# Shaping an antibody against a Bacteroides DUF4248 protein

The starting design is an antibody Fv that meets its target, a DUF4248 domain-containing protein from Bacteroides, with both its heavy chain (HC) and light chain (LC).

Target: MREEEMTEHPFELRSYGKRELAAKYNPRISADSAVKMLNRWIKMKPGLSEALEKTGLNPRAKCYTPAQVRLIVEALGAP

Starting design: VH: EVQLVESGGGLVQPGGSLRLSCAASGFTISYEAIHWVRQAPGKGLEWVASIFPYSGNTYYADSVKGRFTISADTSKNTAYLQMNSLRAEDTAVYYCARLRRLALDYWGQGTLVTVSS VL: DIQMTQSPSSLSASVGDRVTITCRASQRVDLGDFIAWYQQKPGKAPKLLIYSLTILQSGVPSRFSGSRSGTDFTLTISSLQPEDFATYYCQQSLPYNPWTFGQGTKVEIK

Numbering runs sequentially along each chain. Antibody residues carry HC or LC, and unprefixed residues belong to the target.

CDR-H3 lies along the target's tail, L76 to P79, while HC R98 and HC R100 form salt bridges with E8. CDR-H2 meets R70 and E74, and the light chain covers a largely hydrophobic patch around W41 and M44.

All structures here are computer models, and their effects on binding are predicted rather than measured. Each trial modifies the parent, the best design so far.

## CDR-H3 and the light-chain loops

Trial 1: What happens when two CDR-H3 leucines become positively charged, in HC L99R/HC L102K?

Result: Predicted binding is sharply reduced. Both positions keep their packing partners, and HC R99 adds a hydrogen bond to the A75 backbone. However, it sits near the like-charged K45, while HC K102 puts a charged residue against W41 and L76. Either could be costly.

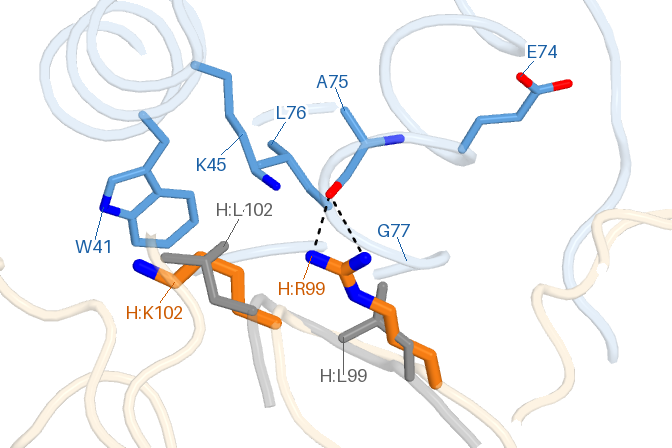
HC L99R/HC L102K near W41, K45 and L76, with old side chains in gray, new ones in orange and target residues in blue. Each close-up shows one of several predicted models, with close polar atoms joined by dashes; the text follows the consensus of the predictions, so the two can differ.

Trial 2: What about swapping two CDR-L3 neighbors, with LC P95Y/LC Y96P?

Result: The swap is predicted to be helpful and enters the parent. Both old residues only graze K45 and P46. Now LC Y95 rests on P46, while LC P96 has no lasting contact. Elsewhere, HC N57 gains a hydrogen bond to E74 as HC S55 loses one. Aromatic rings pack well against proline, which may explain the gain, though neither substitution is tested alone.

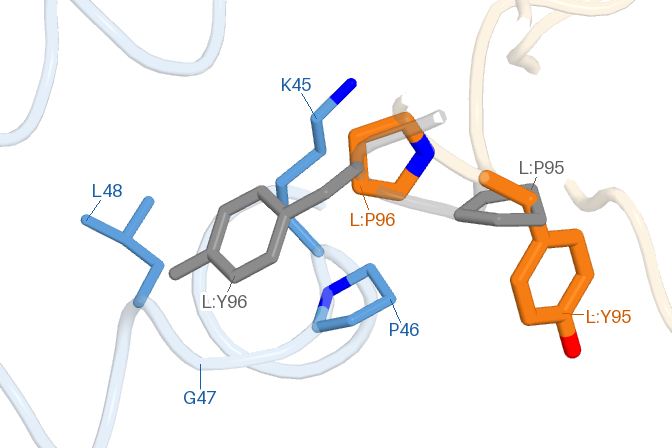
LC P95Y/LC Y96P beside K45 and P46.

Trial 3: How do two aromatic substitutions, HC L99F/LC D33W, fare?

Result: Predicted binding is essentially unchanged, so the parent stays. HC F99 covers L76 and G77 as leucine does. LC W33 trades the salt bridge with R40 for packing against M37 and M44, perhaps an even exchange.

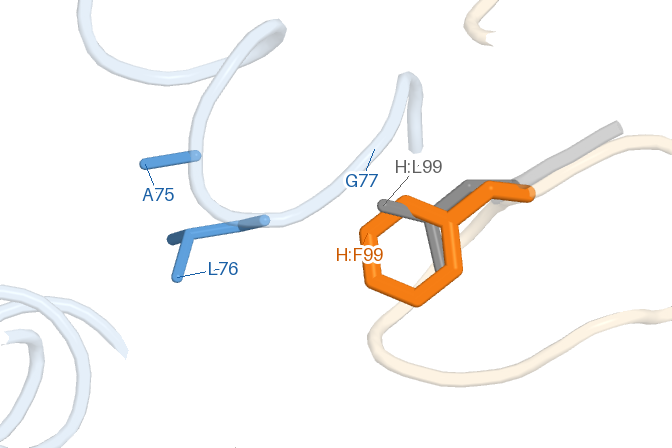
HC L99F beside A75, L76 and G77.

Trial 4: What does HC Y54F/HC R100Y do?

Result: It is expected to hurt badly. HC Y100 gains contact with P79 but gives up the salt bridge to E8. HC F54 keeps R70 and exchanges L13 for E74, which HC N57 releases. The lost charge pair is a plausible cause, but both substitutions may contribute.

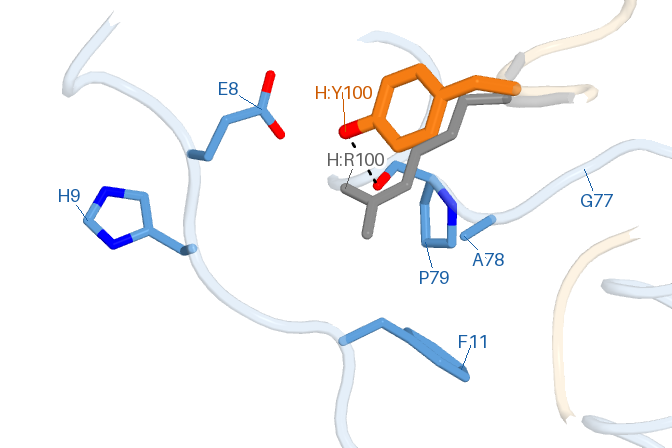
HC R100Y with E8, A78 and P79.

## Around Y25 and the target's tail

Trial 5: What if two charged residues turn neutral, in HC R101M/LC D33Y?

Result: Predicted binding falls steeply. HC M101 lies against Y25 and P79 and keeps the main-chain bond to A78, but loses arginine's hydrogen bond to the P79 backbone. LC Y33 leans on R40 and W41 without a salt bridge. The added packing apparently fails to repay these polar losses.

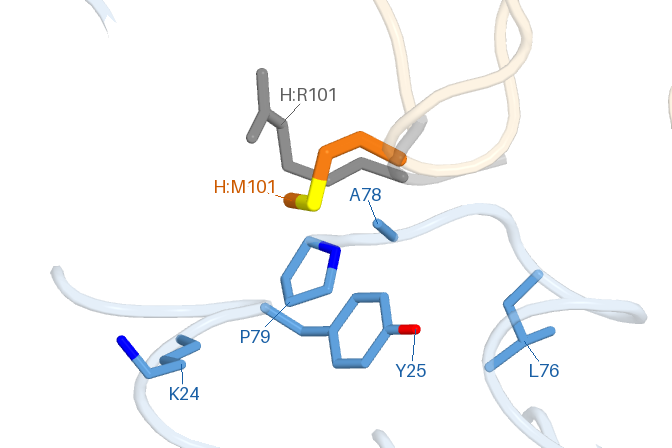
HC R101M among Y25, A78 and P79.

Trial 6: How does a smaller residue at that site behave, in HC R101T/LC L31F?

Result: The pair is predicted to be harmless but offers no gain, and is not kept. HC T101 leaves P79 for Y25 and W41 while retaining the A78 bond. LC F31, like the leucine, only brushes M44. Arginine therefore seems replaceable at HC 101.

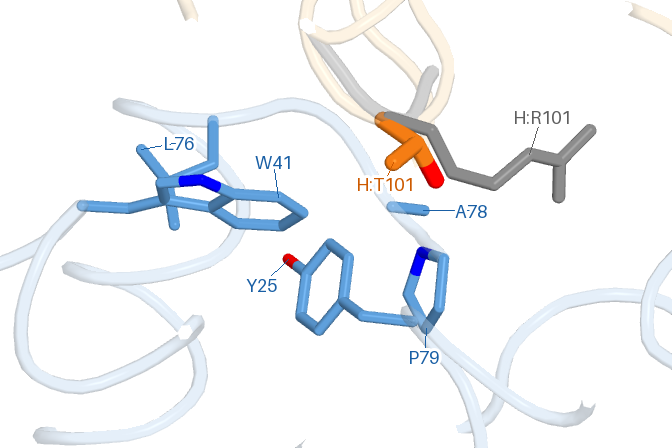
HC R101T with Y25, W41 and A78.

Trial 7: And a ring there, as part of HC Y54T/HC R101Y?

Result: This combination is predicted to be very harmful. HC Y101 makes much the same contacts as methionine, again without the P79 hydrogen bond. HC T54 bonds to E74 but abandons L13 and R70, and HC N57 loses E74. The damage could come from either site.

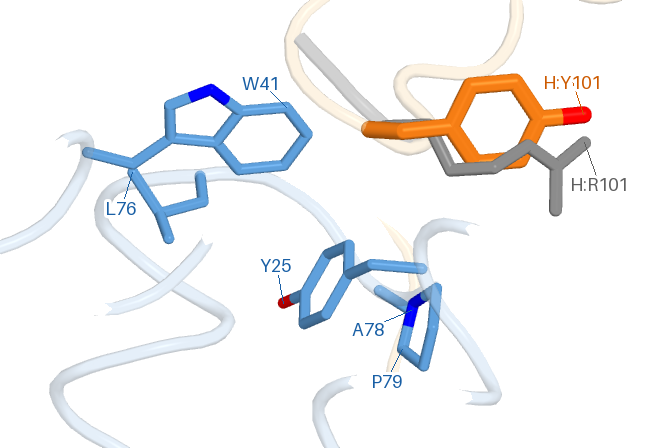
HC R101Y near Y25 and P79.

## E74 and the W41–L76 patch

Trial 8: What comes of HC A33R/HC L102I?

Result: Predicted binding is improved, and both substitutions are carried forward. Where alanine has no stable contact, HC R33 reaches E74 with a salt bridge and a hydrogen bond to its backbone. HC N57 lets go of E74, and HC Y54 of L13. HC I102 preserves leucine's packing against W41 and L76 and its main-chain bond to L76. The contacts suggest a role for the new charge pair, but its effect is not isolated.

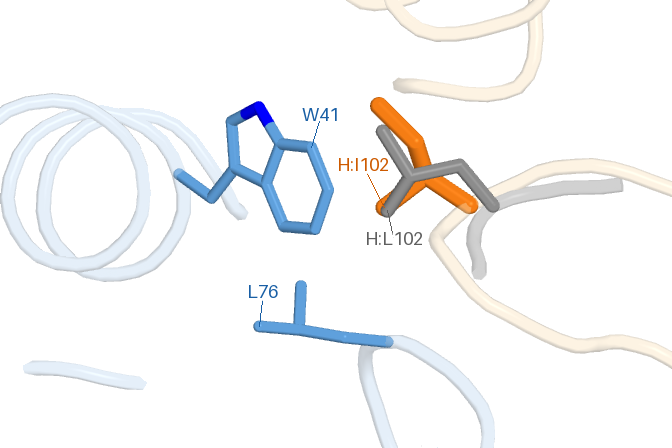
HC L102I against W41 and L76.

Trial 9: How does the interface respond to the larger side chains of HC I102W/LC S93E?

Result: A large loss of binding is predicted. HC W102 additionally reaches Y25, but HC L99 and LC F34 lose L76, and LC S52 loses its hydrogen bond to W41. Tryptophan may be crowding its neighbors. LC E93 keeps serine's backbone bond to K45 without forming a salt bridge.

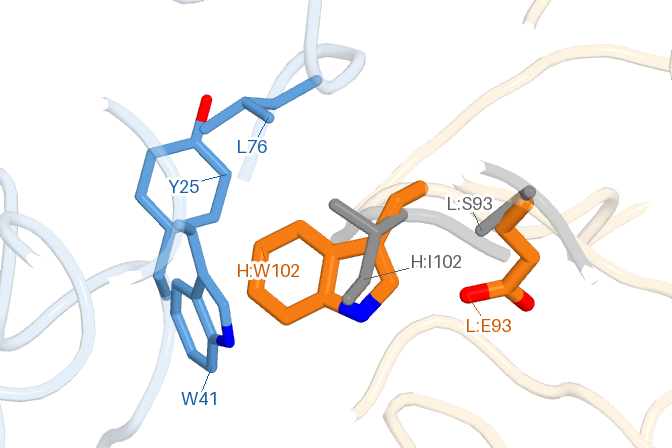
HC I102W/LC S93E, shown with Y25, W41 and L76.

Trial 10: What about more aromatic surface in CDR-H2, through HC Y54W/HC N57Y?

Result: Predicted binding stays about level, and the parent is retained. HC W54 rests on R70 as tyrosine does, and HC Y57 remains at the fringe of E74. The extra bulk finds no new partner.

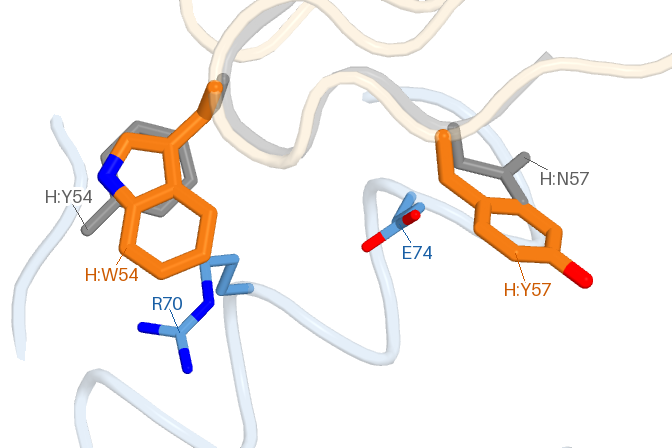
HC Y54W/HC N57Y beside R70 and E74.

Trial 11: What happens with two aliphatic substitutions, HC R101L/LC D33V?

Result: They are expected to hurt. HC L101 still meets Y25 and P79, but cannot make the hydrogen bond that arginine donates to the K24 backbone in this parent. LC V33 loses the R40 salt bridge and scarcely reaches the target. Both losses seem to go uncompensated.

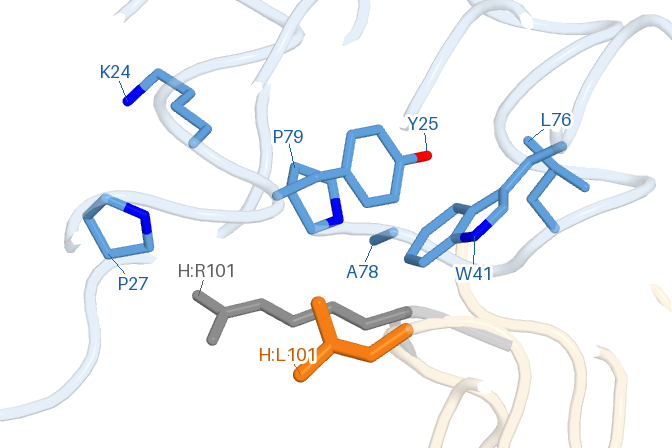
HC R101L with K24, Y25 and P79.

Trial 12: How does HC R33K/HC I102P compare with the parent?

Result: Predicted binding is reduced. HC K33 holds the E74 backbone but loses the salt bridge. HC P102 still touches W41 and L76, yet proline has no amide hydrogen to donate, and the main-chain bond to L76 disappears.

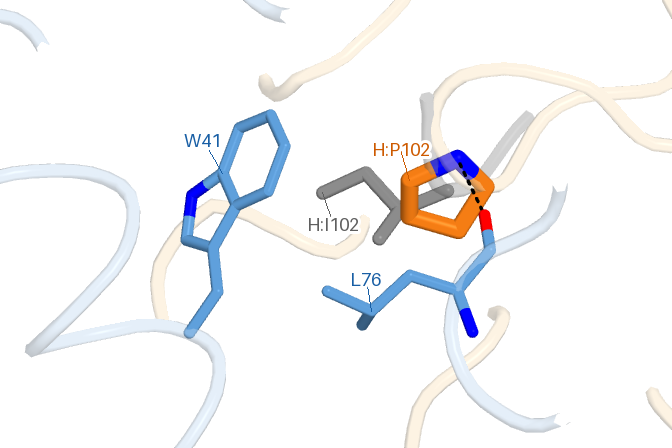
HC I102P next to W41 and L76.

## CDR-H1 and its CDR-H3 neighbors

Trial 13: What is the effect of HC E32D/HC L99P?

Result: The pair is predicted to be harmful. HC 32 is peripheral with either acid. HC P99 keeps G77 but loses L76, and HC R33 loses its bond to the E74 backbone. Proline may cover too little surface or reshape the loop.

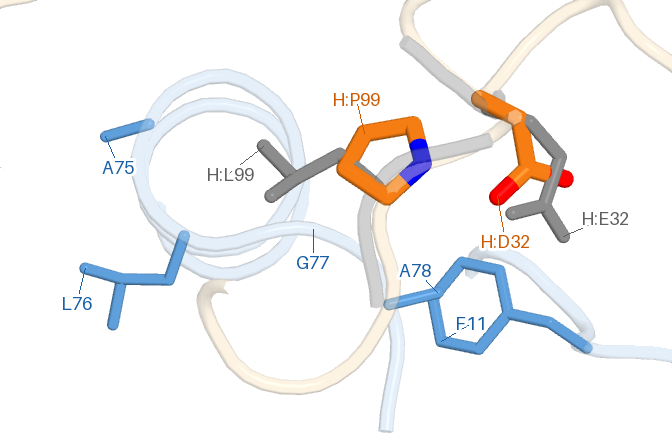
HC E32D/HC L99P near L76, G77 and A78.

Trial 14: What if the lysine substitution has a different partner, in HC Y31L/HC R33K?

Result: Little change in binding is expected, and the parent stands. HC L31 covers F11 and L13 as tyrosine does. HC K33 again lacks the salt bridge, while HC N57 bonds to E74. That bridge thus looks dispensable, making proline the likelier problem in trial 12.

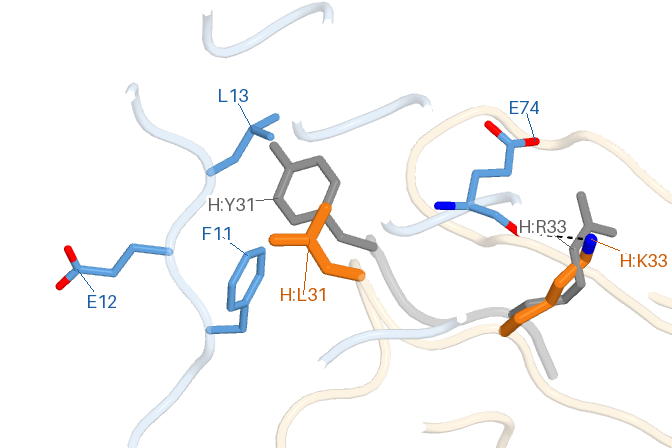
HC Y31L/HC R33K with F11, L13 and E74.

Trial 15: How do the two tyrosines of HC F27Y/HC R100Y fare?

Result: Predicted binding drops. HC 27 has no persistent target contact before or after. HC Y100 again gains P79, but E8 loses its salt bridges to both HC 100 and HC R98. Together with trial 4, this suggests that charge pairing at E8 matters.

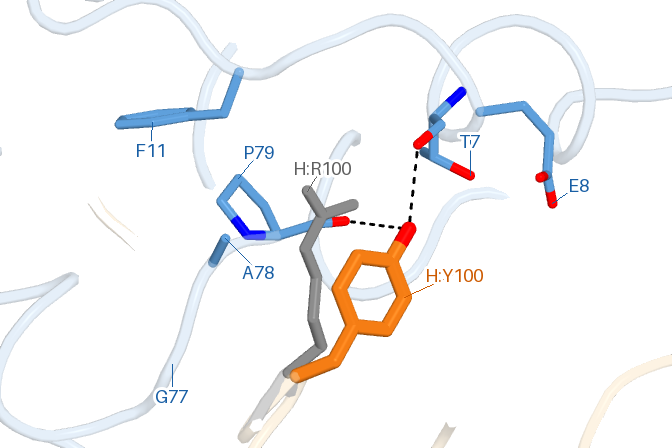
HC R100Y near E8, F11 and P79.

## The whole interface

The best design comes from trial 8 and carries HC A33R/HC L102I/LC P95Y/LC Y96P. Its predicted binding is greatly improved over the start, and its interface is modelled with confidence.

Final design: VH: EVQLVESGGGLVQPGGSLRLSCAASGFTISYERIHWVRQAPGKGLEWVASIFPYSGNTYYADSVKGRFTISADTSKNTAYLQMNSLRAEDTAVYYCARLRRIALDYWGQGTLVTVSS VL: DIQMTQSPSSLSASVGDRVTITCRASQRVDLGDFIAWYQQKPGKAPKLLIYSLTILQSGVPSRFSGSRSGTDFTLTISSLQPEDFATYYCQQSLYPNPWTFGQGTKVEIK

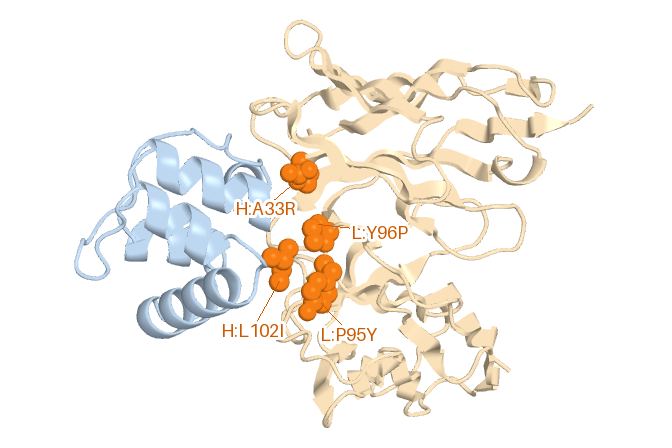
The final complex, with the target in pale blue, the antibody in pale orange and side chains that differ from the start as orange spheres.

The predictions favor a CDR-H3 that bonds to the main chain of L76 and A78, with leucine or phenylalanine at HC 99 and a medium aliphatic residue at HC 102. They also favor polar partners around this core: HC R98 and HC R100 for E8, and a long basic residue at HC 33 for E74. HC 101 accepts arginine or threonine, and HC 54 suits tyrosine or tryptophan against R70.

On the light chain, the favored arrangement has LC F34 over W41 and M44, LC Y95 against P46 with LC P96 beside it, and LC D33 paired with R40, although tryptophan there appears tolerable.

Because substitutions come in pairs, the warnings are inferences. The predictions argue against positive charge or proline at HC 99 and HC 102, tryptophan at HC 102, and methionine, leucine or tyrosine at HC 101. They also discourage trading the salt bridge between HC R100 and E8 for aromatic packing.